A minibinder for a Cache domain-containing protein from Rugamonas

Target sequence: MMRRLFLRAALLLAAGGYLHGAGAAEGHATLDEAQAMVRKAAAYLKKNGIDKAVAEVNQPKGQFVDRDLYVTILDGKNINLAHGANQKLVGKDLSEMRDADGTYIARQRNEVLKTKNEGSINYRFLNPVSGKIEPKTMFFTKVDGYVVSCGAYTP

Starting binder sequence: MKFAEAQLDVDDEFFNLVIEEDPENPNKLLVQIKPMVSKKGLKKVYEKLFAILKEKYPEAIKKKDGKGNIYGLRVPRSKETIKYVLSNFQ

In silico complex, binder last:
């Protein structure tokens, strides 16, 4: 019934978020670390090909997950091929994915990619370590027709 | 003003939950469930949550837009109500 379905929800209290944020954000990764991770994953994809990159990024304890850093890989149709923090998103079409404020994540990223091979965007998303929806800067780069991304949370 | 927000996973469909002051009745809360990836299952989640909330809060109301789609659930304004809503997703 509905109760079993609800056991997997992530929670954030907006008022409690200000009071709790400092403690919950302890040990989170920096913007520089997220940029380094996206570069590492992009280089790995370039060297090893998409199949090995997807397999490695999808390892929740692999080299592309570190504290609250995780890598994602999307194909040219915005299908999520790999997600280091949430395997249930793998295979989903993220073209119309919206954050907690209604921001169209893929649309914003794809606007940047129309004129640049890499960049960053900001949106709010579940932090897998804190369990809270937090602001995030997502860095991304296009490699062999795929989009490799990694973000840092900035509570 | 948002009092609470959460990411929901209901049968591998993802939603954003928001609890805020009801704009049409500031003495009440509006519980909104918004699609994250797709609308699949959205109505079912609203109906199930409403049945649970209505049992505890007889004054709970489904709020519908001009097309008859549920856009929120109006519930009493209290910290207890917020905690009760969120507890159904833990």
């Amino acid at each position: 019934m509905m109760r079993r379905l609800f056991l997997r929800a992530a929670l954030l209290l907006a008022a409690g978020g200000y009071l709790h944020g400092a403690g919950a954000a302890e040990g989170h990764a920096t913007l520089d670390e997220a940029q380094a991770m996206v570069r590492k994953a992009a280089a790995y994809l370039k060297k090893n090909g998409i199949d090995k990159a997807v397999a490695e990024v999808n390892q929740p304890k692999g080299q592309f997950v570190d504290r609250d850093l995780y890598v994602t890989i999307l194909d040219g149709k915005n299908i999520n091929l790999a997600h280091g923090a949430n395997q249930k998103l793998v295979g989903k079409d993220l073209s119309e994915m919206r954050d907690a404020d209604g921001t169209y994540i893929a649309r914003q990223r794809n606007e940047v990619l129309k004129t640049k091979n890499e960049g960053s965007i900001n949106y709010r998303f579940l932090n897998p370590v804190s369990g809270k929806i937090e602001p995030k800067t997502m860095f991304f780069t296009k490699v062999d027709g795929y989009v490799v991304s990694c973000g840092a949370y900035t509570p | 003003m948002k009092f609470a927000e959460a990411q929901l996973d209901v049968d591998d469909e993802f939603f954003n939950l928001v609890i805020e002051e009801d704009p049409e009745n500031p003495n009440k809360l509006l519980v909104q469930i918004k699609p994250m990836v797709s609308k699949k299952g959205l109505k079912k989640v609203y109906e199930k949550l409403f049945a649970i909330l209505k049992e505890k809060y007889p004054e709970a109301i489904k709020k519908k837009d001009g097309k008859g789609n549920i856009y929120g659930l109006r519930v009493p304004r209290s910290k207890e109500t917020i905690k009760y809503v969120l507890s159904n997703f833990q």

All structures and effects on binding described here are computed predictions, not measurements.

1. Carrying N88L, the binder is predicted to bind like the starting design. Its helical Asn88 only grazes the target's Met2 and Phe6, and leucine likewise just brushes Arg3 and Leu7, apparently finding little to bury itself against. The swap is dropped.

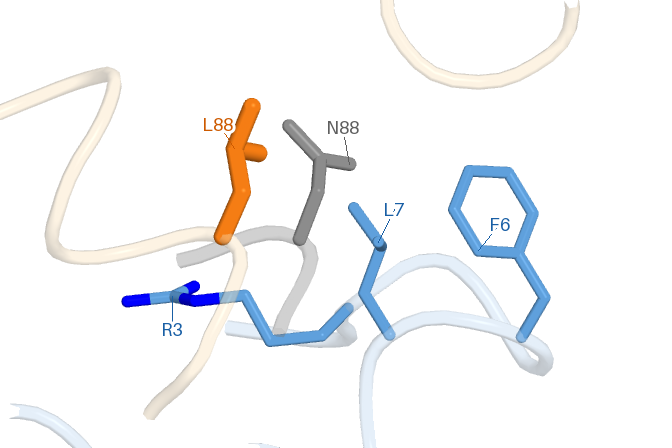
N88L near Arg3, Phe6 and Leu7, with the old side chain gray, the new one orange and target residues blue. In every panel, a dashed line is a polar contact in that particular model; some don't hold up in repeat predictions, and the text doesn't count them.

2. According to the prediction, N16Y makes the binder better at holding the target. On the second strand, Asn16 hydrogen-bonds to the backbone of target Asp99 and rests against Ala100. Tyrosine bonds to the Arg98 backbone instead and lies across Arg98, Asp99, Ala100 and Ile133, so its ring probably helps by covering more surface. The binder's Met36 also gains contact with target Leu89. This becomes the best design so far.

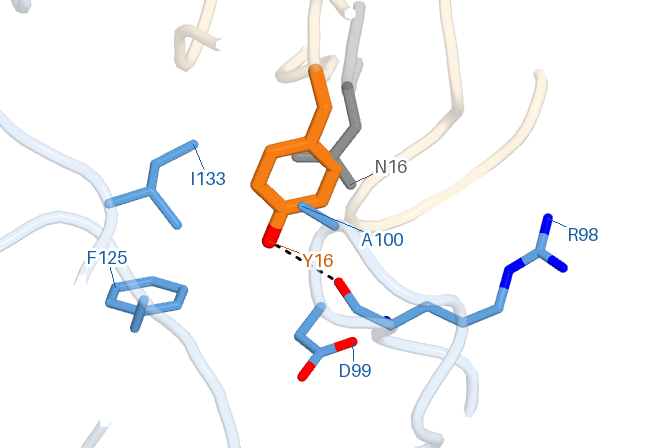
N16Y with the target's Arg98, Asp99, Ala100, Phe125 and Ile133.

3. The A6K+D9L+N88Y mutant's predicted engagement with the target intensifies. On the first strand, Leu9 trades the aspartate's salt bridge to target Lys88 for nonpolar contact, plausible given lysine's long hydrocarbon stem. Lys6 only skims target Ile133, Tyr88 finds no stable partner, and the binder settles differently. No single swap can be credited, and all three carry forward in the new best design so far.

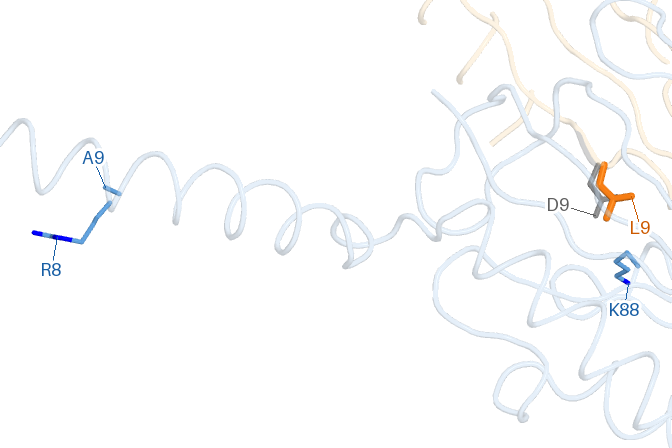
D9L with the target's Arg8, Ala9 and Lys88.

4. Carrying E5Y, the binder is expected to bind worse than the best design so far. Its first-strand Glu5 forms a salt bridge with target Arg124 and leans on Ile133, although it sits near the acidic Asp101. Tyrosine hydrogen-bonds to both charged residues and touches Ala100 and Ile133, but this seemingly cannot replace the charge pair. Glu5 stays.

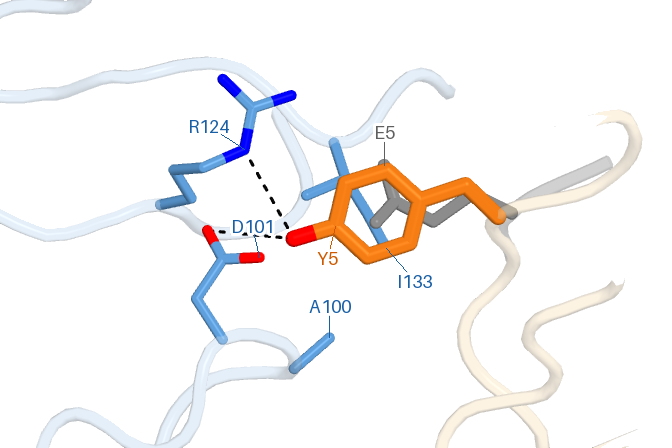
E5Y among the target's Ala100, Asp101, Arg124 and Ile133.

5. In the prediction, E5Q+P35D+S87E leaves the binder worse at holding the target. Gln5 reduces the salt bridge with target Arg124 to a hydrogen bond. On the third strand, Asp35 pairs with target Arg98, where proline lay against it, while position 87 stays out of steady contact. The new salt bridge does not rescue the combination, which is set aside.

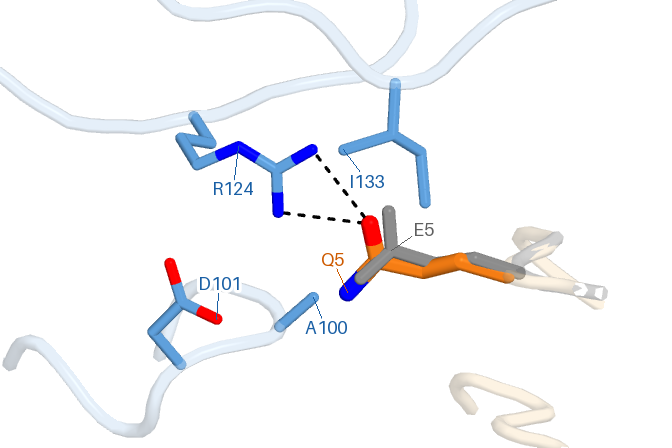
E5Q beside the target's Ala100, Asp101, Arg124 and Ile133.

6. The D12I+Y16L+K39E mutant's computed engagement with the target fades sharply. It cannot be placed with confidence, so its contacts are unknown. The swaps remove Asp12's salt bridge to target Lys92 and Tyr16's ring, which may outweigh any benefit from reversing Lys39's charge near target Arg98. None is kept.

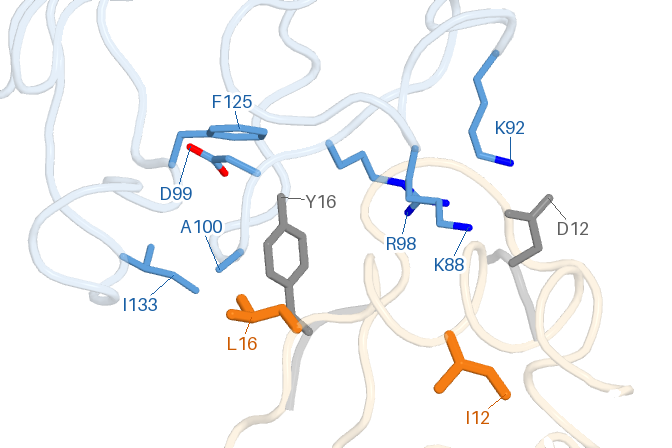
Y16L and D12I laid onto the earlier design's pose, near target Lys88, Lys92, Arg98, Ala100 and Ile133.

7. Carrying Q90E, the binder is modelled as binding like the best design so far. Neither glutamine nor glutamate at this terminal position makes lasting contact with the target, so the added charge presumably has nothing to act on. Gln90 remains.

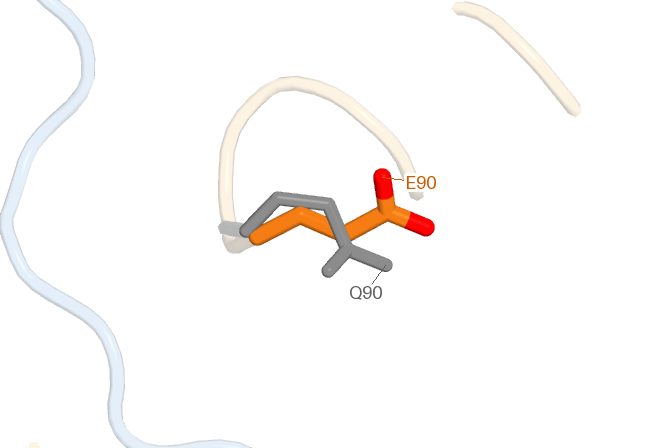
Q90E, with the old binder laid onto the new pose and no target residue close enough to draw.

8. The prediction has E5R making the binder worse at holding the target. Arginine still reaches the target's Ile133 and touches Ala100, but it sets a positive charge beside Arg124, likely turning attraction into repulsion. The binder repositions, and its Lys2 loses a salt bridge to target Asp101 while its Glu13 gains one to Lys92. The swap is rejected.

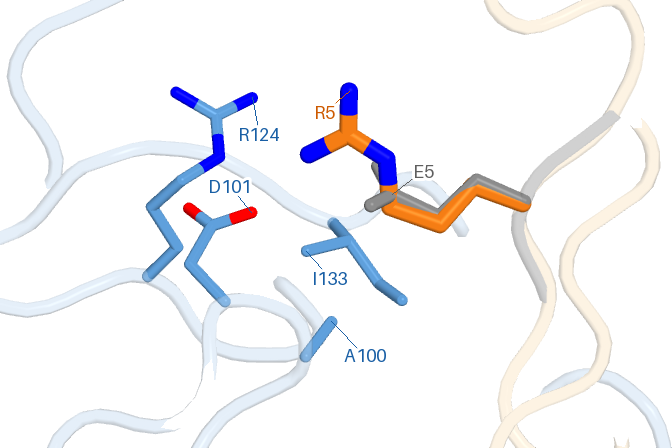
E5R, with the old binder laid onto the new pose, near target Ala100, Asp101, Arg124 and Ile133.

9. For the E5Y+D12H+V37M mutant, predicted engagement falls steeply. Tyr5 again gives up the salt bridge to target Arg124. In the binder's loops, His12 loses aspartate's salt bridge and backbone hydrogen bond to target Lys92, and Met37 meets Met97 instead of valine's partners, Lys92 and Leu94. The binder's Phe14 also leaves Lys92. Loosening around that lysine may explain why this fares worse than E5Y alone, and nothing carries forward.

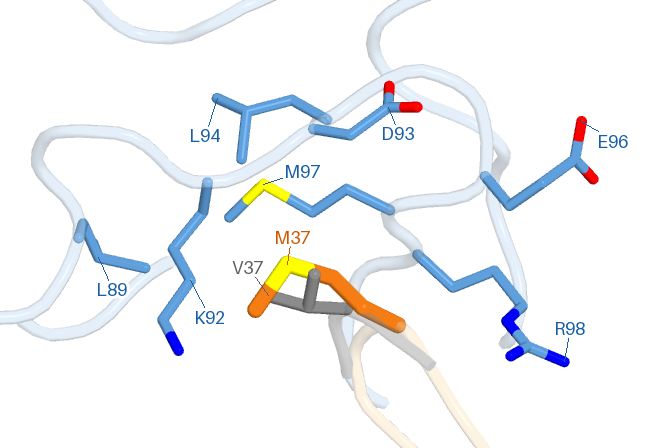
V37M with the target's Leu89, Lys92, Leu94 and Met97.

10. Carrying E5D, the binder is predicted to bind less well than the best design so far. Aspartate retains both the salt bridge to target Arg124 and the contact with Ile133, so the contacts do not explain the decline. Perhaps the shorter side chain makes them with poorer geometry. Glutamate is retained.

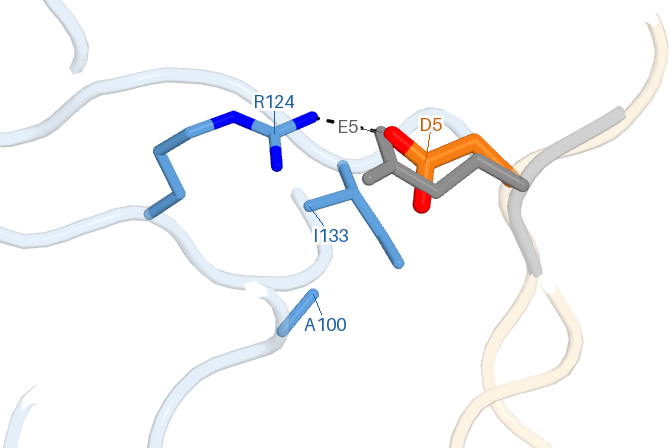
E5D beside the target's Ala100, Arg124 and Ile133.

11. According to the prediction, P35G makes the binder much worse at holding the target. Proline's ring sits against target Arg98, which glycine hardly reaches, and glycine probably loosens the backbone too. The binder moves: its Gln7 gains contacts with target Phe125, Leu126 and Ile133, but its Lys2 parts from Asp101 and its Phe14 from Lys88 and Lys92. Pro35 stays.

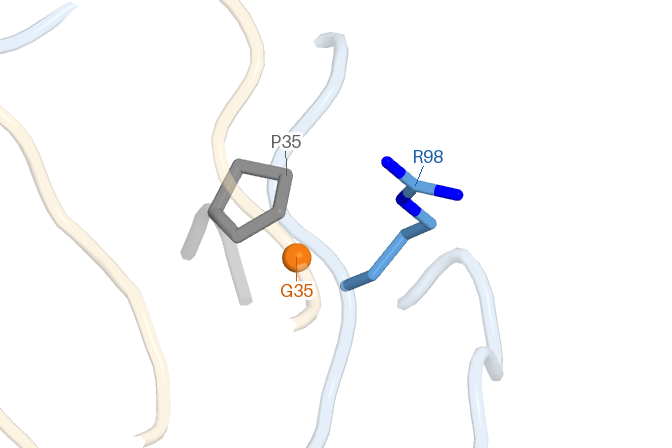
P35G next to the target's Arg98.

12. The F14Q mutant's modelled engagement weakens greatly. On the second strand, Phe14 nestles against the target's Lys88, Leu89 and Lys92, where a leucine and lysine stems suit an aromatic ring. Glutamine offers only a hydrogen bond to Asn86. The binder's Asp12 also loses its backbone hydrogen bond to Lys92, and Val37 its contact there, suggesting that the ring anchors this whole region. The swap is discarded.

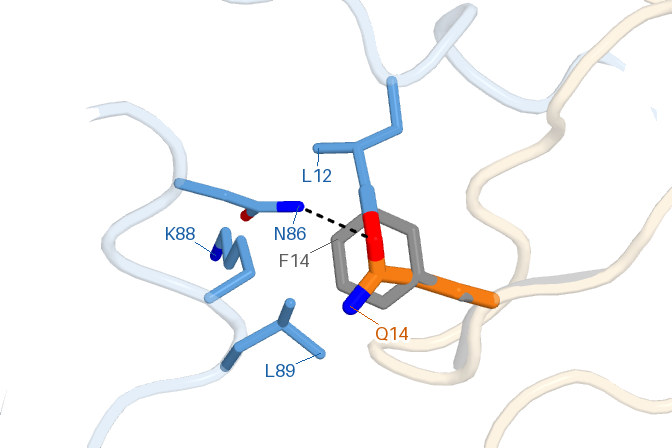
F14Q, with the old binder laid onto the new pose, near target Asn86, Lys88 and Leu89.

13. Carrying K6E, the binder is expected to bind about as well as the best design so far. Lysine only skims target Ile133, and glutamate is similarly marginal against Ile133 and Arg8. Although the binder shifts and its Tyr16 stops resting on target Arg98, the charge at this position appears to matter little. Lys6 is kept.

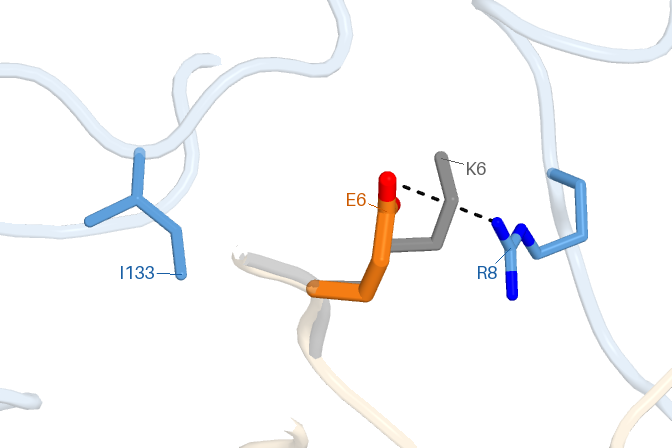
K6E, with the old binder laid onto the new pose, near target Arg8 and Ile133.

14. As predicted here, L9P+D12S+P35V makes the binder worse at holding the target. Pro9 loses leucine's contact with target Lys88, and proline generally suits strands poorly. Ser12 keeps the backbone hydrogen bond to target Lys92, but the salt bridge passes to the binder's Glu13. Val35 still lies against target Arg98. The cost cannot be assigned to one swap, and all are dropped.

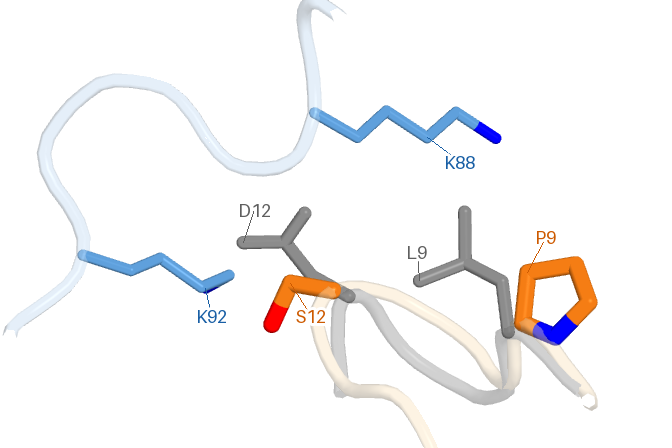
D12S and L9P with the target's Lys88 and Lys92.

15. The E5S mutant's predicted engagement drops markedly. Serine forms no salt bridge with target Arg124 and scarcely reaches Ala100 or Ile133, and the binder changes position. Losing both charge and reach probably explains why this costs more than the other single swaps here. Glu5 stays.

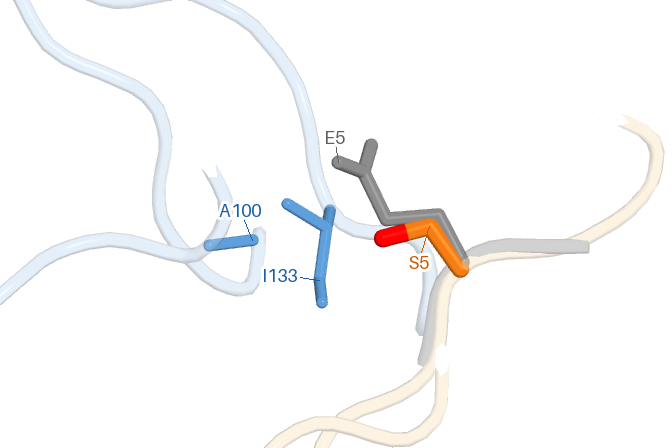
E5S, with the old binder laid onto the new pose, near target Ala100 and Ile133.

The best design overall is mutant 3, carrying A6K+D9L+N16Y+N88Y. It is predicted to bind far better than the starting design, with a confidently modelled interface.

Final sequence: MKFAEKQLLVDDEFFYLVIEEDPENPNKLLVQIKPMVSKKGLKKVYEKLFAILKEKYPEAIKKKDGKGNIYGLRVPRSKETIKYVLSYFQ

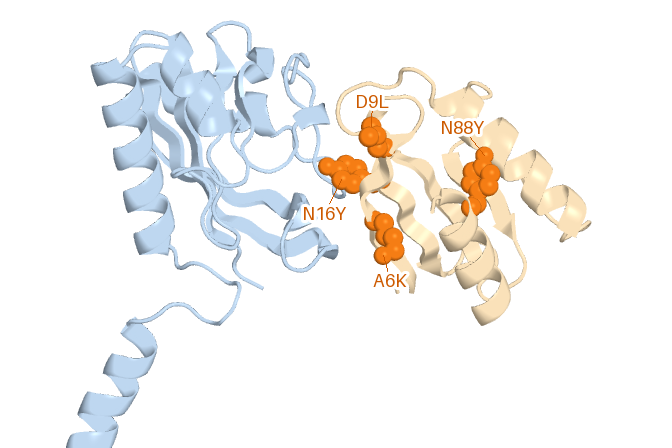
The final complex, with the target pale blue, the binder pale orange and side chains that differ from the start as orange spheres.

The predictions favor aromatic rings on the binder's second strand: Phe14 against the target's Lys88, Leu89 and Lys92, and Tyr16 across Arg98 to Ala100 and Ile133. They also favor glutamate at binder position 5, opposite target Arg124, and proline at 35, against target Arg98. The binder's Leu9, Asp12 and Val37 accompany Phe14 around the target's lysines, though these positions were changed only in combinations. Its Met36, which touches target Leu89, Met97 and Phe125, and its Lys2, paired with target Asp101, were never varied.

Binder positions 6, 88 and 90 appear tolerant. The changes to avoid, by these predictions, are a neutral, positive or shorter side chain at 5, glycine at 35, and giving up the ring at 14 for a polar group.